The target was a NIPSNAP protein, or possibly one domain of it. The site lay across both helices and strands, offering aromatic and aliphatic side chains alongside some charged ones. The binder was a nanobody (VHH), with loops CDR1, CDR2 and CDR3. All structures and effects on binding were predicted by computer, and none was measured.

Target sequence: MLHLMYLYKPTLRARRDLTAFWQWVSDRDKWFYGRLSMAQNKRWYIRTVGEDDYCLEHYVSFADSEALGEYCKSVVELCEGPEWSNRYIEQQDWWDIMDYRLLTDAPLPVN

Starting nanobody: QVQLQESGGGLVQPGGSLRLSCAASGTTFRLLLMGWYRQAPGKERELVASILDTSVTNYAESVEGRFTISRDNVKNTLYLQMNSLKPEDTAMYYCRDFDSNSWGQGTQVTVSS

Co-folded model of the target and the binder:
């Protein structure tokens, strides 16, 4: 499988009201993934120690490269839709996008 | 705030080639999903190509096989290699970062018959 990890850092507003923050994350998650059936095994983790304290790791998985390609096309279409600008403005109140990783299952196939 | 600056446009004969560049600045992290759009006079802006990270690419049918999108994460730069250019490729070309909904100012590509 292929995996995409998003790294987010909650804003000061989010840290001061974690109940409202996680309600917002839940509502956004439903909107964003509502038509993305190729996106599997969505998970959220909080980093509690290490270099990036109190950052969120969000993982989403895809069966193969074709599924990831469909995800990319669908995200582009979502960005063309009427809600994207409002959702983009809204997320700036709650978190900063810090990084991403594209991962595959280990071990790698032999040549 | 993400800022995008396109370059590399110009006047070229049919069958020629151009390479567009889009330099991204104003961010401390790598951009995930980026794309190139174009807009011909009197037409709607259309997606030409998109890329996730450095490898997952999609192309409009009209340019597939002729154009190649790529990016350099170290330079934070997106590229569009345009080969076998046709008069119908004449347009203003724009770079977009999808996550930040940021657009560049555009670079003109003109393919004269």
């Amino acid at each position: 499988m292929l995996h995409l990890m998003y790294l987010y850092k909650p804003t000061l507003r989010a840290r001061r009201d974690l109940t409202a923050f996680w309600q917002w994350v839940s509502d956004r998650d439903k909107w964003f993934y509502g038509r993305l059936s190729m996106a599997q095994n969505k998970r959220w983790y909080i980093r509690t120690v290490g270099e990036d304290d109190y950052c969120l790791e969000h993982y989403v998985s895809f069966a193969d490269s074709e599924a990831l390609g469909e995800y990319c096309k669908s995200v582009v279409e979502l960005c063309e839709g009427p809600e994207w600008s409002n959702r983009y403005i809204e997320q700036q109140d709650w978190w900063d996008i810090m990084d991403y990783r594209l991962l595959t299952d280990a071990p790698l196939p032999v040549n | 705030q993400v800022q995008l600056q396109e370059s590399g446009g110009g006047l070229v004969q049919p069958g020629g080639s151009l390479r567009l560049s889009c330099a991204a600045s104003g961010t401390t992290f790598r951009l995930l999903l980026m794309g190139w759009y174009r807009q011909a006079p009197g037409k709607e802006r259309e997606l030409v190509a998109s890329i996730l990270d450095t490898s997952v690419t999609n192309y409009a049918e009209s340019v597939e096989g002729r154009f190649t999108i790529s990016r350099d994460n170290v330079k934070n730069t997106l590229y569009l290699q345009m080969n076998s250019l046709k008069p119908e490729d004449t347009a203003m070309y724009y770079c977009r970062d999808f996550d930040s909904n940021s657009w560049g100012q555009g670079t003109q590509v003109t393919v004269s018959s």

Residues are numbered sequentially along each chain, without an antibody scheme. Each design was built from and compared with the best so far, called the reference, which was initially the starting nanobody.

## Design 1: L32F/L33Y/R96S

L32F/L33Y/R96S on the target: a large predicted impairment. In the starting CDR1, Leu32 lay against target Leu4, Tyr6 and Tyr100, and Leu33 against target Val75. In CDR3, Arg96 hydrogen-bonded to the backbone of target Cys79.

The variant could not be placed reliably on the target. Aromatic rings may have crowded spaces that suited leucine, and serine lacks arginine's reach, but these effects could not be separated. The starting nanobody remained the reference.

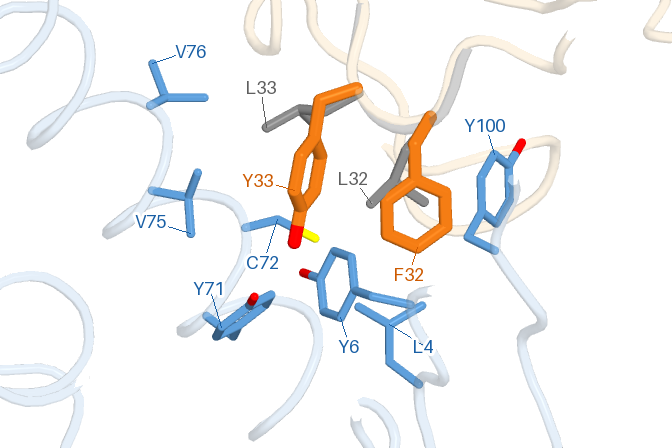
L32F/L33Y laid onto the earlier pose, with old side chains gray, new ones orange, and target residues, including Leu4, Tyr6, Val75 and Tyr100, blue. Only one of the repeated predictions is pictured each time, with dashes for its possible hydrogen bonds; only those that persist from model to model count as bonds in the text.

## Design 2: F29L/R30S/S100G

The F29L/R30S/S100G variant was a keeper, predicted to bind the target better. Binder Phe29 had rested on target Ile97 and Met98, whereas leucine only brushed Met98. Binder Arg30 had formed a salt bridge with target Asp99 and a hydrogen bond to the backbone of target Tyr100, but it also sat near the like charge of target Arg101. Serine simply lay against target Ile97.

In CDR3, Gly100 replaced serine's packing against target Tyr88 with a backbone hydrogen bond. Elsewhere, binder Thr28 met target Met98, and binder Leu31 lost its backbone hydrogen bond to target Tyr100. Less charge repulsion or a more flexible CDR3 may have outweighed the losses. All three substitutions entered the reference.

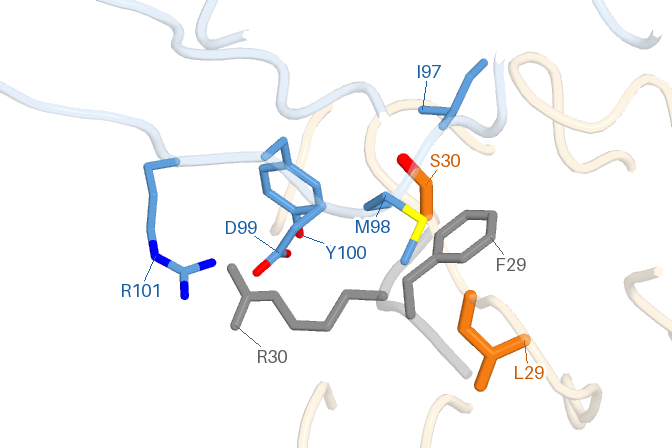
R30S and F29L beside target Ile97, Met98, Asp99, Tyr100 and Arg101.

## Design 3: D99L

Think of D99L as a predicted upgrade to binding. In CDR3, Asp99 had only grazed target Tyr88, Gln91 and Ile97. Leucine kept those light contacts and also just reached target Tyr6, Val75 and Trp84. Shielding a carboxylate from water is costly, so these largely nonpolar surroundings probably suited leucine better.

Binder Leu29 settled against target Met98, binder Leu52 met target Leu68, and binder Asn101 gained a hydrogen bond to target Trp84. The binder's Thr28 and Ser30 gave up their recently gained contacts. This design became the reference.

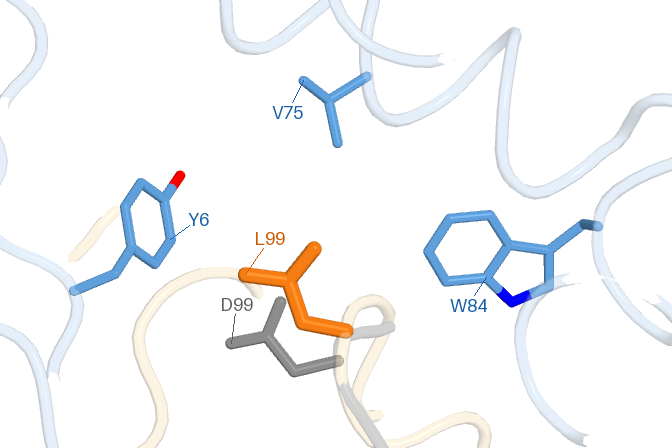
D99L among target Tyr6, Val75 and Trp84.

## Design 4: N58G/F98L

Once N58G/F98L was introduced, the predicted interaction with the target weakened. In CDR2, Asn58 had leaned on target Lys73, and glycine offered no lasting contact. In CDR3, Leu98 still met target Val76 and Cys79, as phenylalanine had, but binder Asn101 lost its hydrogen bond to target Trp84. Either reduction in side-chain size could have loosened the fit, and neither was kept.

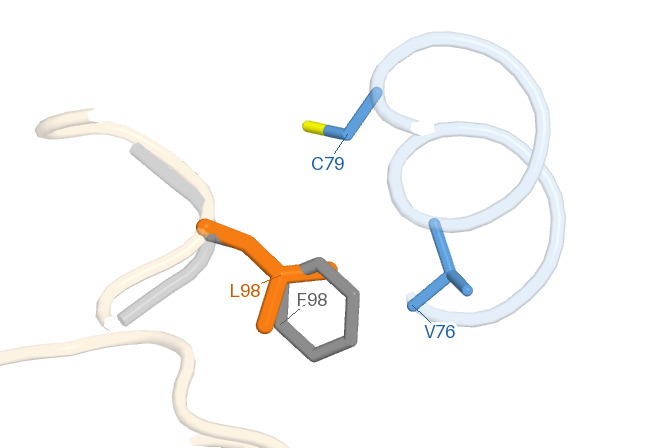
F98L beside target Val76 and Cys79.

## Design 5: S30R/G100S

S30R/G100S on the target: a severe impairment, by prediction. These substitutions restored two starting residues. Binder Ser30 had by now been resting against target Tyr100, which arginine only skimmed. Binder Ser100 kept the backbone hydrogen bond to target Tyr88, so that bond did not require glycine, but the one from binder Asn101 to target Trp84 disappeared. The result suggested that at least one of the smaller residues mattered, and the reference kept both.

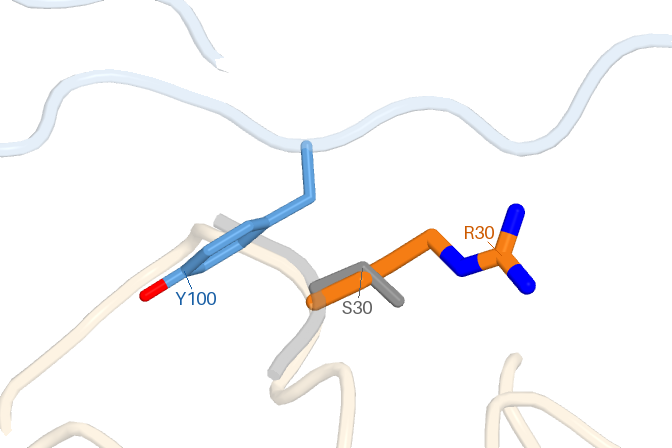
S30R next to target Tyr100.

## Design 6: D53N/N58G/F98Y

The D53N/N58G/F98Y variant was dropped, with far worse computed binding. In CDR2, position 53 lost its faint contact with target Leu102, and position 58 again let go of target Lys73. Binder Tyr98 stayed against target Val76 and Cys79, bringing a polar hydroxyl toward a nonpolar patch.

The nanobody also shifted. Although its Asp97 gained a hydrogen bond to target Tyr100, its Leu29 left target Met98 and its Leu32 left target Leu4 and Tyr100. Losing this hydrophobic packing on the strands was a plausible cost.

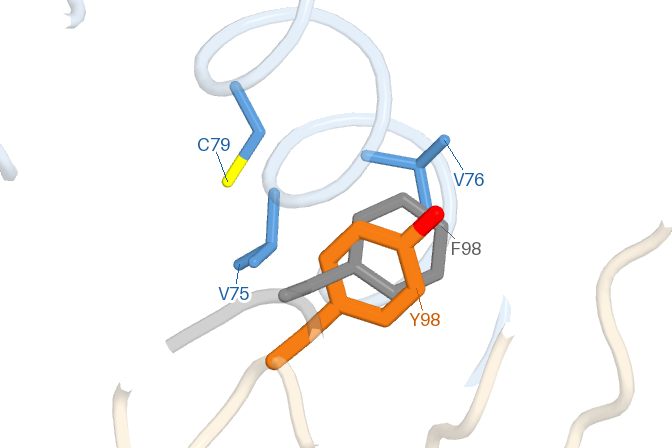
F98Y beside target Val75, Val76 and Cys79.

## Design 7: R96I

R96I amounted to a downgrade in modelled binding. Binder Arg96 had both lain against target Cys79 and hydrogen-bonded to its backbone. Isoleucine, shorter and with no side-chain donor, made no persistent contact.

The nanobody moved, gaining contacts such as framework Leu47 with target Glu80, while its Leu29 and Leu32 lost packing on the strands. Because this substitution came alone, it suggested that arginine helped hold the whole binder in position. Arg96 was retained.

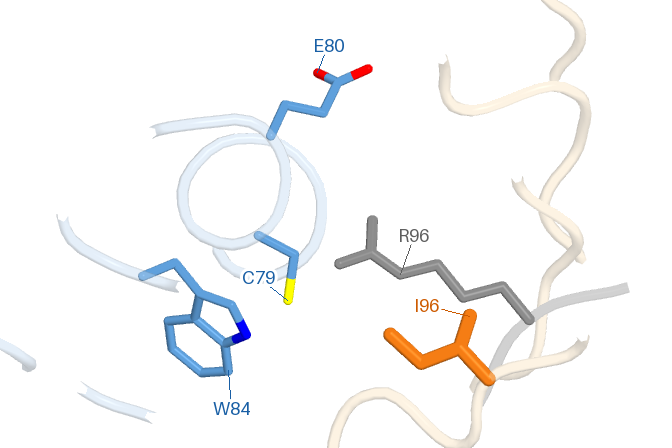
R96I near target Cys79, Glu80 and Trp84.

## Design 8: L99I

Once L99I was introduced, the computed interaction weakened sharply. Isoleucine still brushed target Trp84, Tyr88, Gln91 and Ile97, but no longer reached target Tyr6 or Val75. Binder Asn101 also lost its hydrogen bond to target Trp84.

Leucine and isoleucine are equal in size, but isoleucine branches closer to the backbone. Shape therefore seemed to matter as well as hydrophobicity, although such light contacts only partly explained so large a loss. The reference kept Leu99.

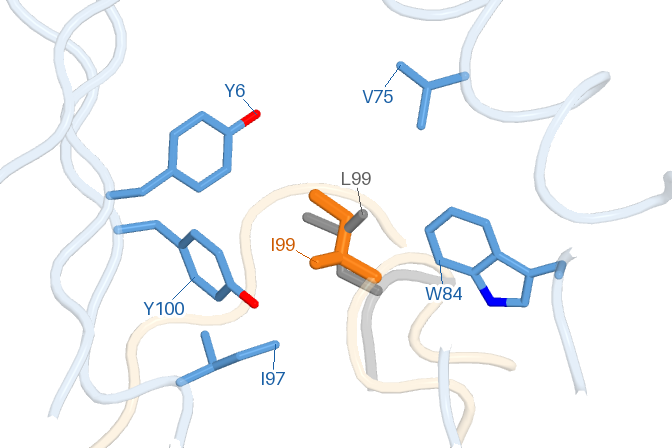
L99I among target Tyr6, Val75, Trp84, Ile97 and Tyr100.

## Design 9: F98G

F98G on the target: a major predicted impairment. Binder Phe98 had covered target Val76 and Cys79, and without it no dependable binding arrangement emerged. Glycine removes the hydrophobic ring and frees the backbone, so both the packing and the shape of CDR3 may have suffered. The reference was unchanged.

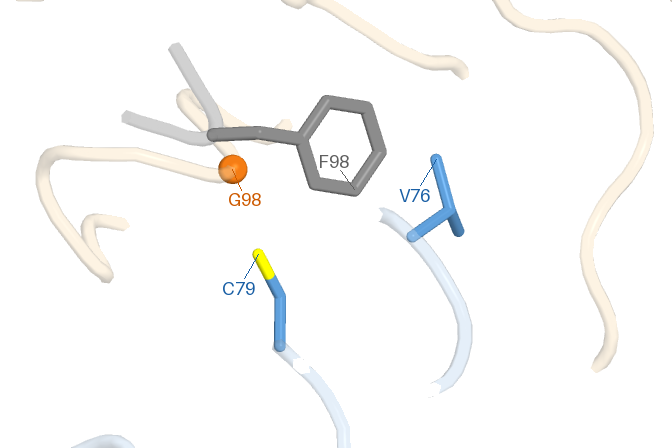
F98G beside target Val76 and Cys79.

## Design 10: L32I/V56H/G100L

The L32I/V56H/G100L variant was one to drop, expected to bind far worse. Binder Ile32 lost leucine's contacts with target Leu4 and Tyr6, lying against target Tyr100 and Leu102 with a backbone hydrogen bond to the former. Binder His56 failed to keep valine's contact with target Leu68. Binder Leu100 exchanged the hydrogen bond to target Tyr88 for packing against target Ile97, Asp99 and Tyr100.

The nanobody shifted, and its Asn58 came away from target Lys73. The new contacts apparently did not repay those displaced.

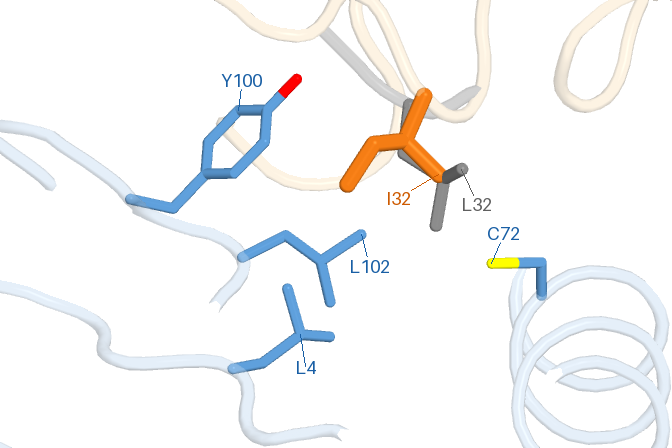
L32I near target Leu4, Cys72, Tyr100 and Leu102, with the old binder laid onto the new pose.

## Design 11: S30Y/G100V/N101V

Think of S30Y/G100V/N101V as a steep downgrade in predicted binding. Despite its size, binder Tyr30 only grazed target Tyr100, where serine had fitted closely. Binder Val100 lost the hydrogen bond to target Tyr88 and met target Ile97, Asp99 and Tyr100. Binder Val101 stayed against target Tyr88, but its nonpolar side chain could not replace asparagine's hydrogen bond to target Trp84.

The pose changed, separating binder leucines from target Leu4, Leu68 and Met98, possibly because of the added bulk. None of these substitutions was carried forward.

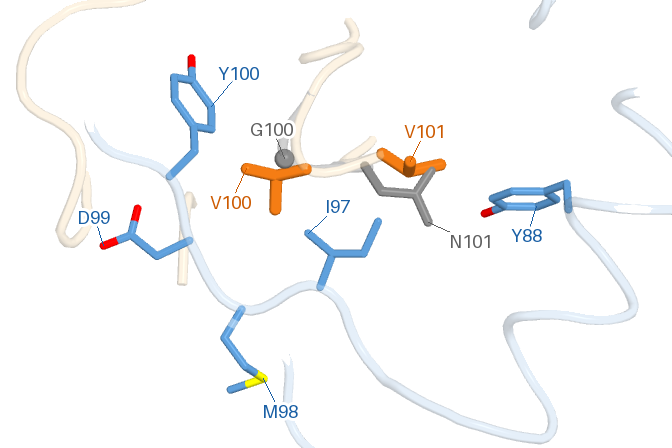
N101V and G100V near target Tyr88 and Ile97 through Tyr100, with the old binder laid onto the new pose.

## Design 12: L31P/L33I

Once L31P/L33I was introduced, the modelled interaction strengthened. In the reference, binder Leu31 had regained its backbone hydrogen bond to target Tyr100, whereas proline only brushed that residue. Binder Leu33 had met target Val75 and Val76, and isoleucine met target Cys72 and Val75. Nearby, binder Leu29 moved off target Met98 and onto target Ile97 and Tyr100.

Proline and isoleucine both restrict the backbone, so they may have steadied CDR1 in a useful shape, though neither was tested alone. The pair was carried into the new reference.

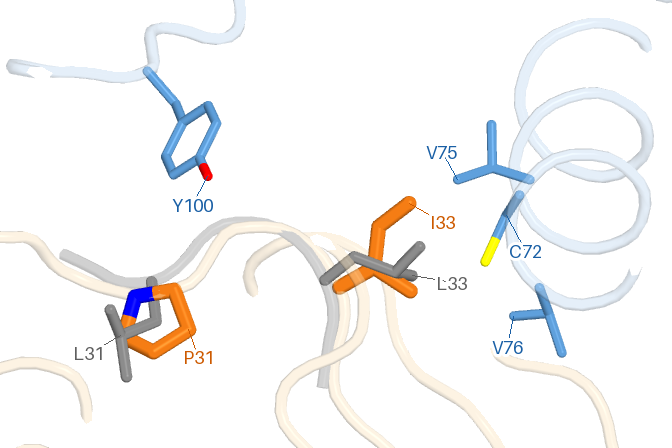
L33I and L31P with target Cys72, Val75, Val76 and Tyr100.

## Design 13: L99H/G100V

L99H/G100V on the target: a large computed impairment. In the new reference, binder Leu99 rested against target Tyr100, but the more polar histidine only skimmed target Tyr88. Binder Val100 touched target Tyr88 without glycine's backbone hydrogen bond.

Binder Asp53 gained a hydrogen bond to target Tyr100, while binder Leu29 left that residue and binder Asn101 lost its bond to target Trp84. Polarity at one CDR3 position and bulk at the next could each have contributed. The reference stood.

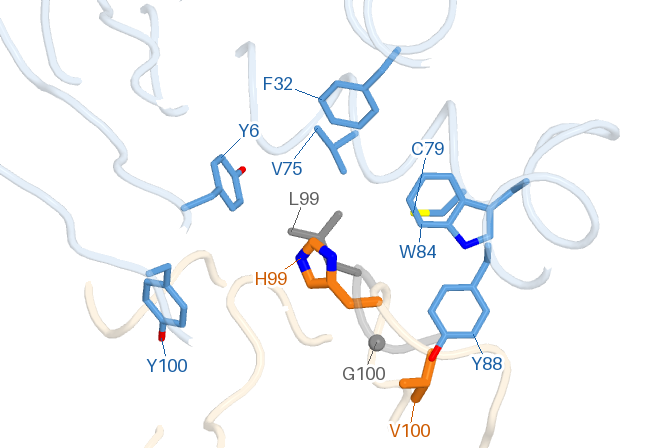
L99H/G100V among target residues including Tyr6, Trp84, Tyr88 and Tyr100.

## Design 14: L29F/L32G/G100W

The L29F/L32G/G100W variant was discarded, with far worse predicted binding. Binder Leu29 had lain along target Ile97, Asp99 and Tyr100, binder Leu32 had met target Leu4, Tyr6 and Tyr100, and binder Gly100 had hydrogen-bonded to target Tyr88. The variant gave no trustworthy pose for comparison. Stripping away the side chain of binder Leu32 and forcing tryptophan into CDR3 were both plausible causes.

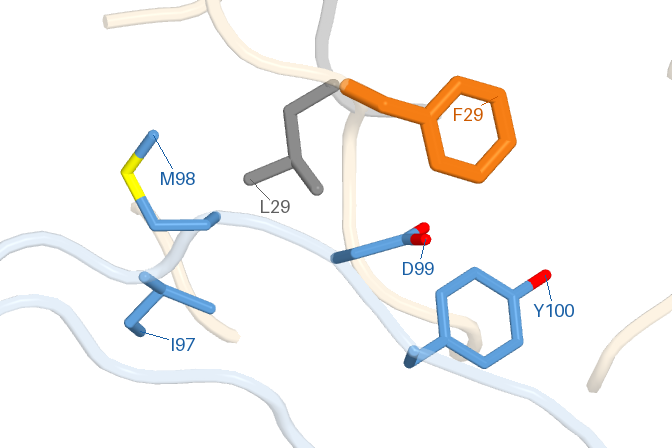
L29F beside target Ile97, Met98, Asp99 and Tyr100.

## Design 15: S30L/D53E/V56T

S30L/D53E/V56T came out as a heavy downgrade in expected binding. Binder Ser30 and Asp53 had lightly touched target Tyr100 and Leu102, respectively, and binder Val56 had rested on target Leu68. None of the replacements held a stable contact.

The nanobody shifted, and despite some new packing elsewhere, its Leu29 left target Ile97, Asp99 and Tyr100. Threonine swaps one of valine's methyl groups for a hydroxyl, which may have suited target Leu68 poorly, but its effect was not isolated. The reference was retained.

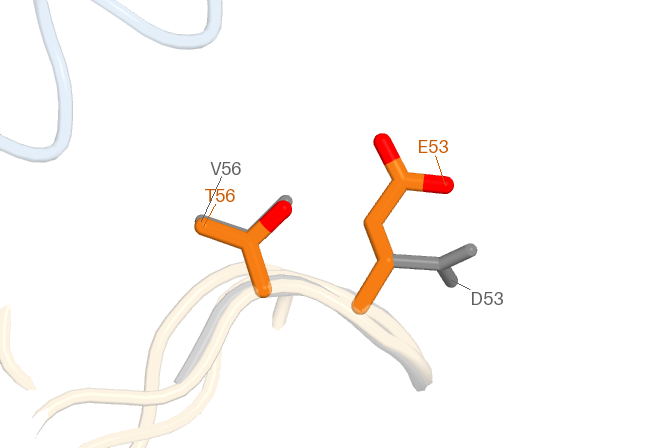
V56T and D53E, with the old binder laid onto the new pose and no target residue close enough to draw.

## Design 16: F98I/G100Y

Once F98I/G100Y was introduced, the predicted interaction weakened greatly. Binder Ile98 still met target Val76 and Cys79. The binder's new tyrosine kept the backbone hydrogen bond to target Tyr88, and it also lay against target Ile97 and bonded to its backbone.

The contacts at the substituted positions thus did not explain the result. The cost may have fallen on their neighbours, since binder Leu99 left target Tyr100 and binder Asn101 now touched target Trp84 without a hydrogen bond. Neither substitution was kept.

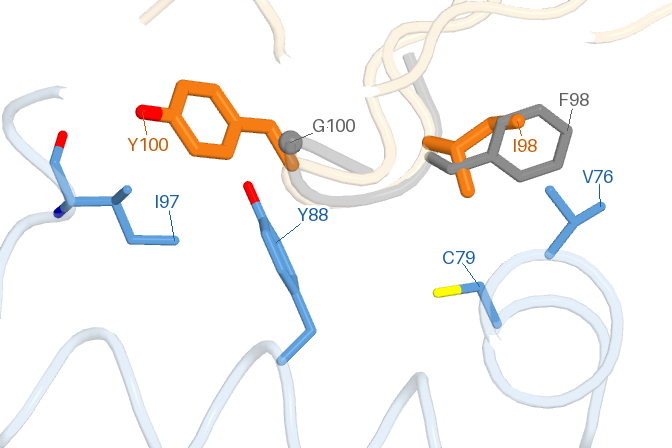
F98I/G100Y with target Val76, Cys79, Tyr88 and Ile97.

## Design 17: N58D

N58D on the target: a probable wash, by prediction. Aspartate lay against target Lys73, as the similarly shaped asparagine had. A negative charge near lysine might have been expected to help, but no salt bridge appeared. The reference kept Asn58.

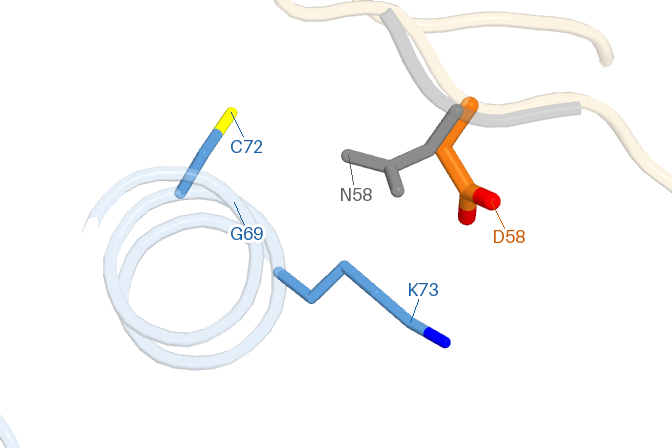
N58D near target Gly69, Cys72 and Lys73.

## What the predictions favored

The best overall was design 12, carrying F29L/R30S/L31P/L33I/D99L/S100G. It was predicted to bind far better than the starting nanobody, with a confidently modelled interface.

Final nanobody: QVQLQESGGGLVQPGGSLRLSCAASGTTLSPLIMGWYRQAPGKERELVASILDTSVTNYAESVEGRFTISRDNVKNTLYLQMNSLKPEDTAMYYCRDFLGNSWGQGTQVTVSS

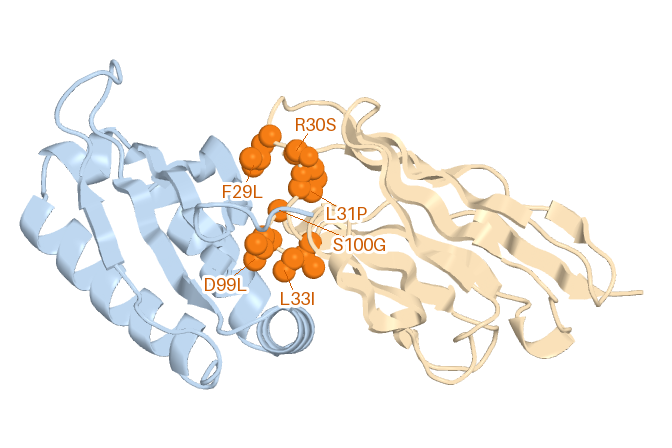
The final complex, with the target pale blue, the binder pale orange, and side chains that differ from the start as orange spheres.

On the target's strands, the predictions favored medium-sized hydrophobic side chains: binder Leu29 along target Ile97, Asp99 and Tyr100, and binder Leu32 against target Leu4, Tyr6 and Tyr100. A small Ser30 and a rigid Pro31 lay between them, though neither was tested alone.

On the helical side, binder Ile33, Leu52 and Val56 covered the nonpolar patch of target Leu68, Cys72 and Val75. Framework Tyr37, never varied, hydrogen-bonded to target Glu80. Binder position 58 accepted asparagine or aspartate beside target Lys73.

The clearest predicted preferences lay in CDR3: a long hydrogen-bond donor, Arg96, for the backbone of target Cys79, a nonpolar ring, Phe98, over target Val76 and Cys79, and leucine in preference to aspartate or isoleucine at binder position 99. Binder Gly100 and Asn101 supplied hydrogen bonds to target Tyr88 and Trp84, and the bond to Trp84 was lost in many poorer designs.

The predictions argued against removing the side chain of binder Phe98 or trading binder Arg96 for a shorter nonpolar residue. Every design that enlarged binder Gly100 also fared far worse, although always alongside other substitutions. Contacts gained by moving the nanobody never made up for the CDR1 packing lost on the target's strands.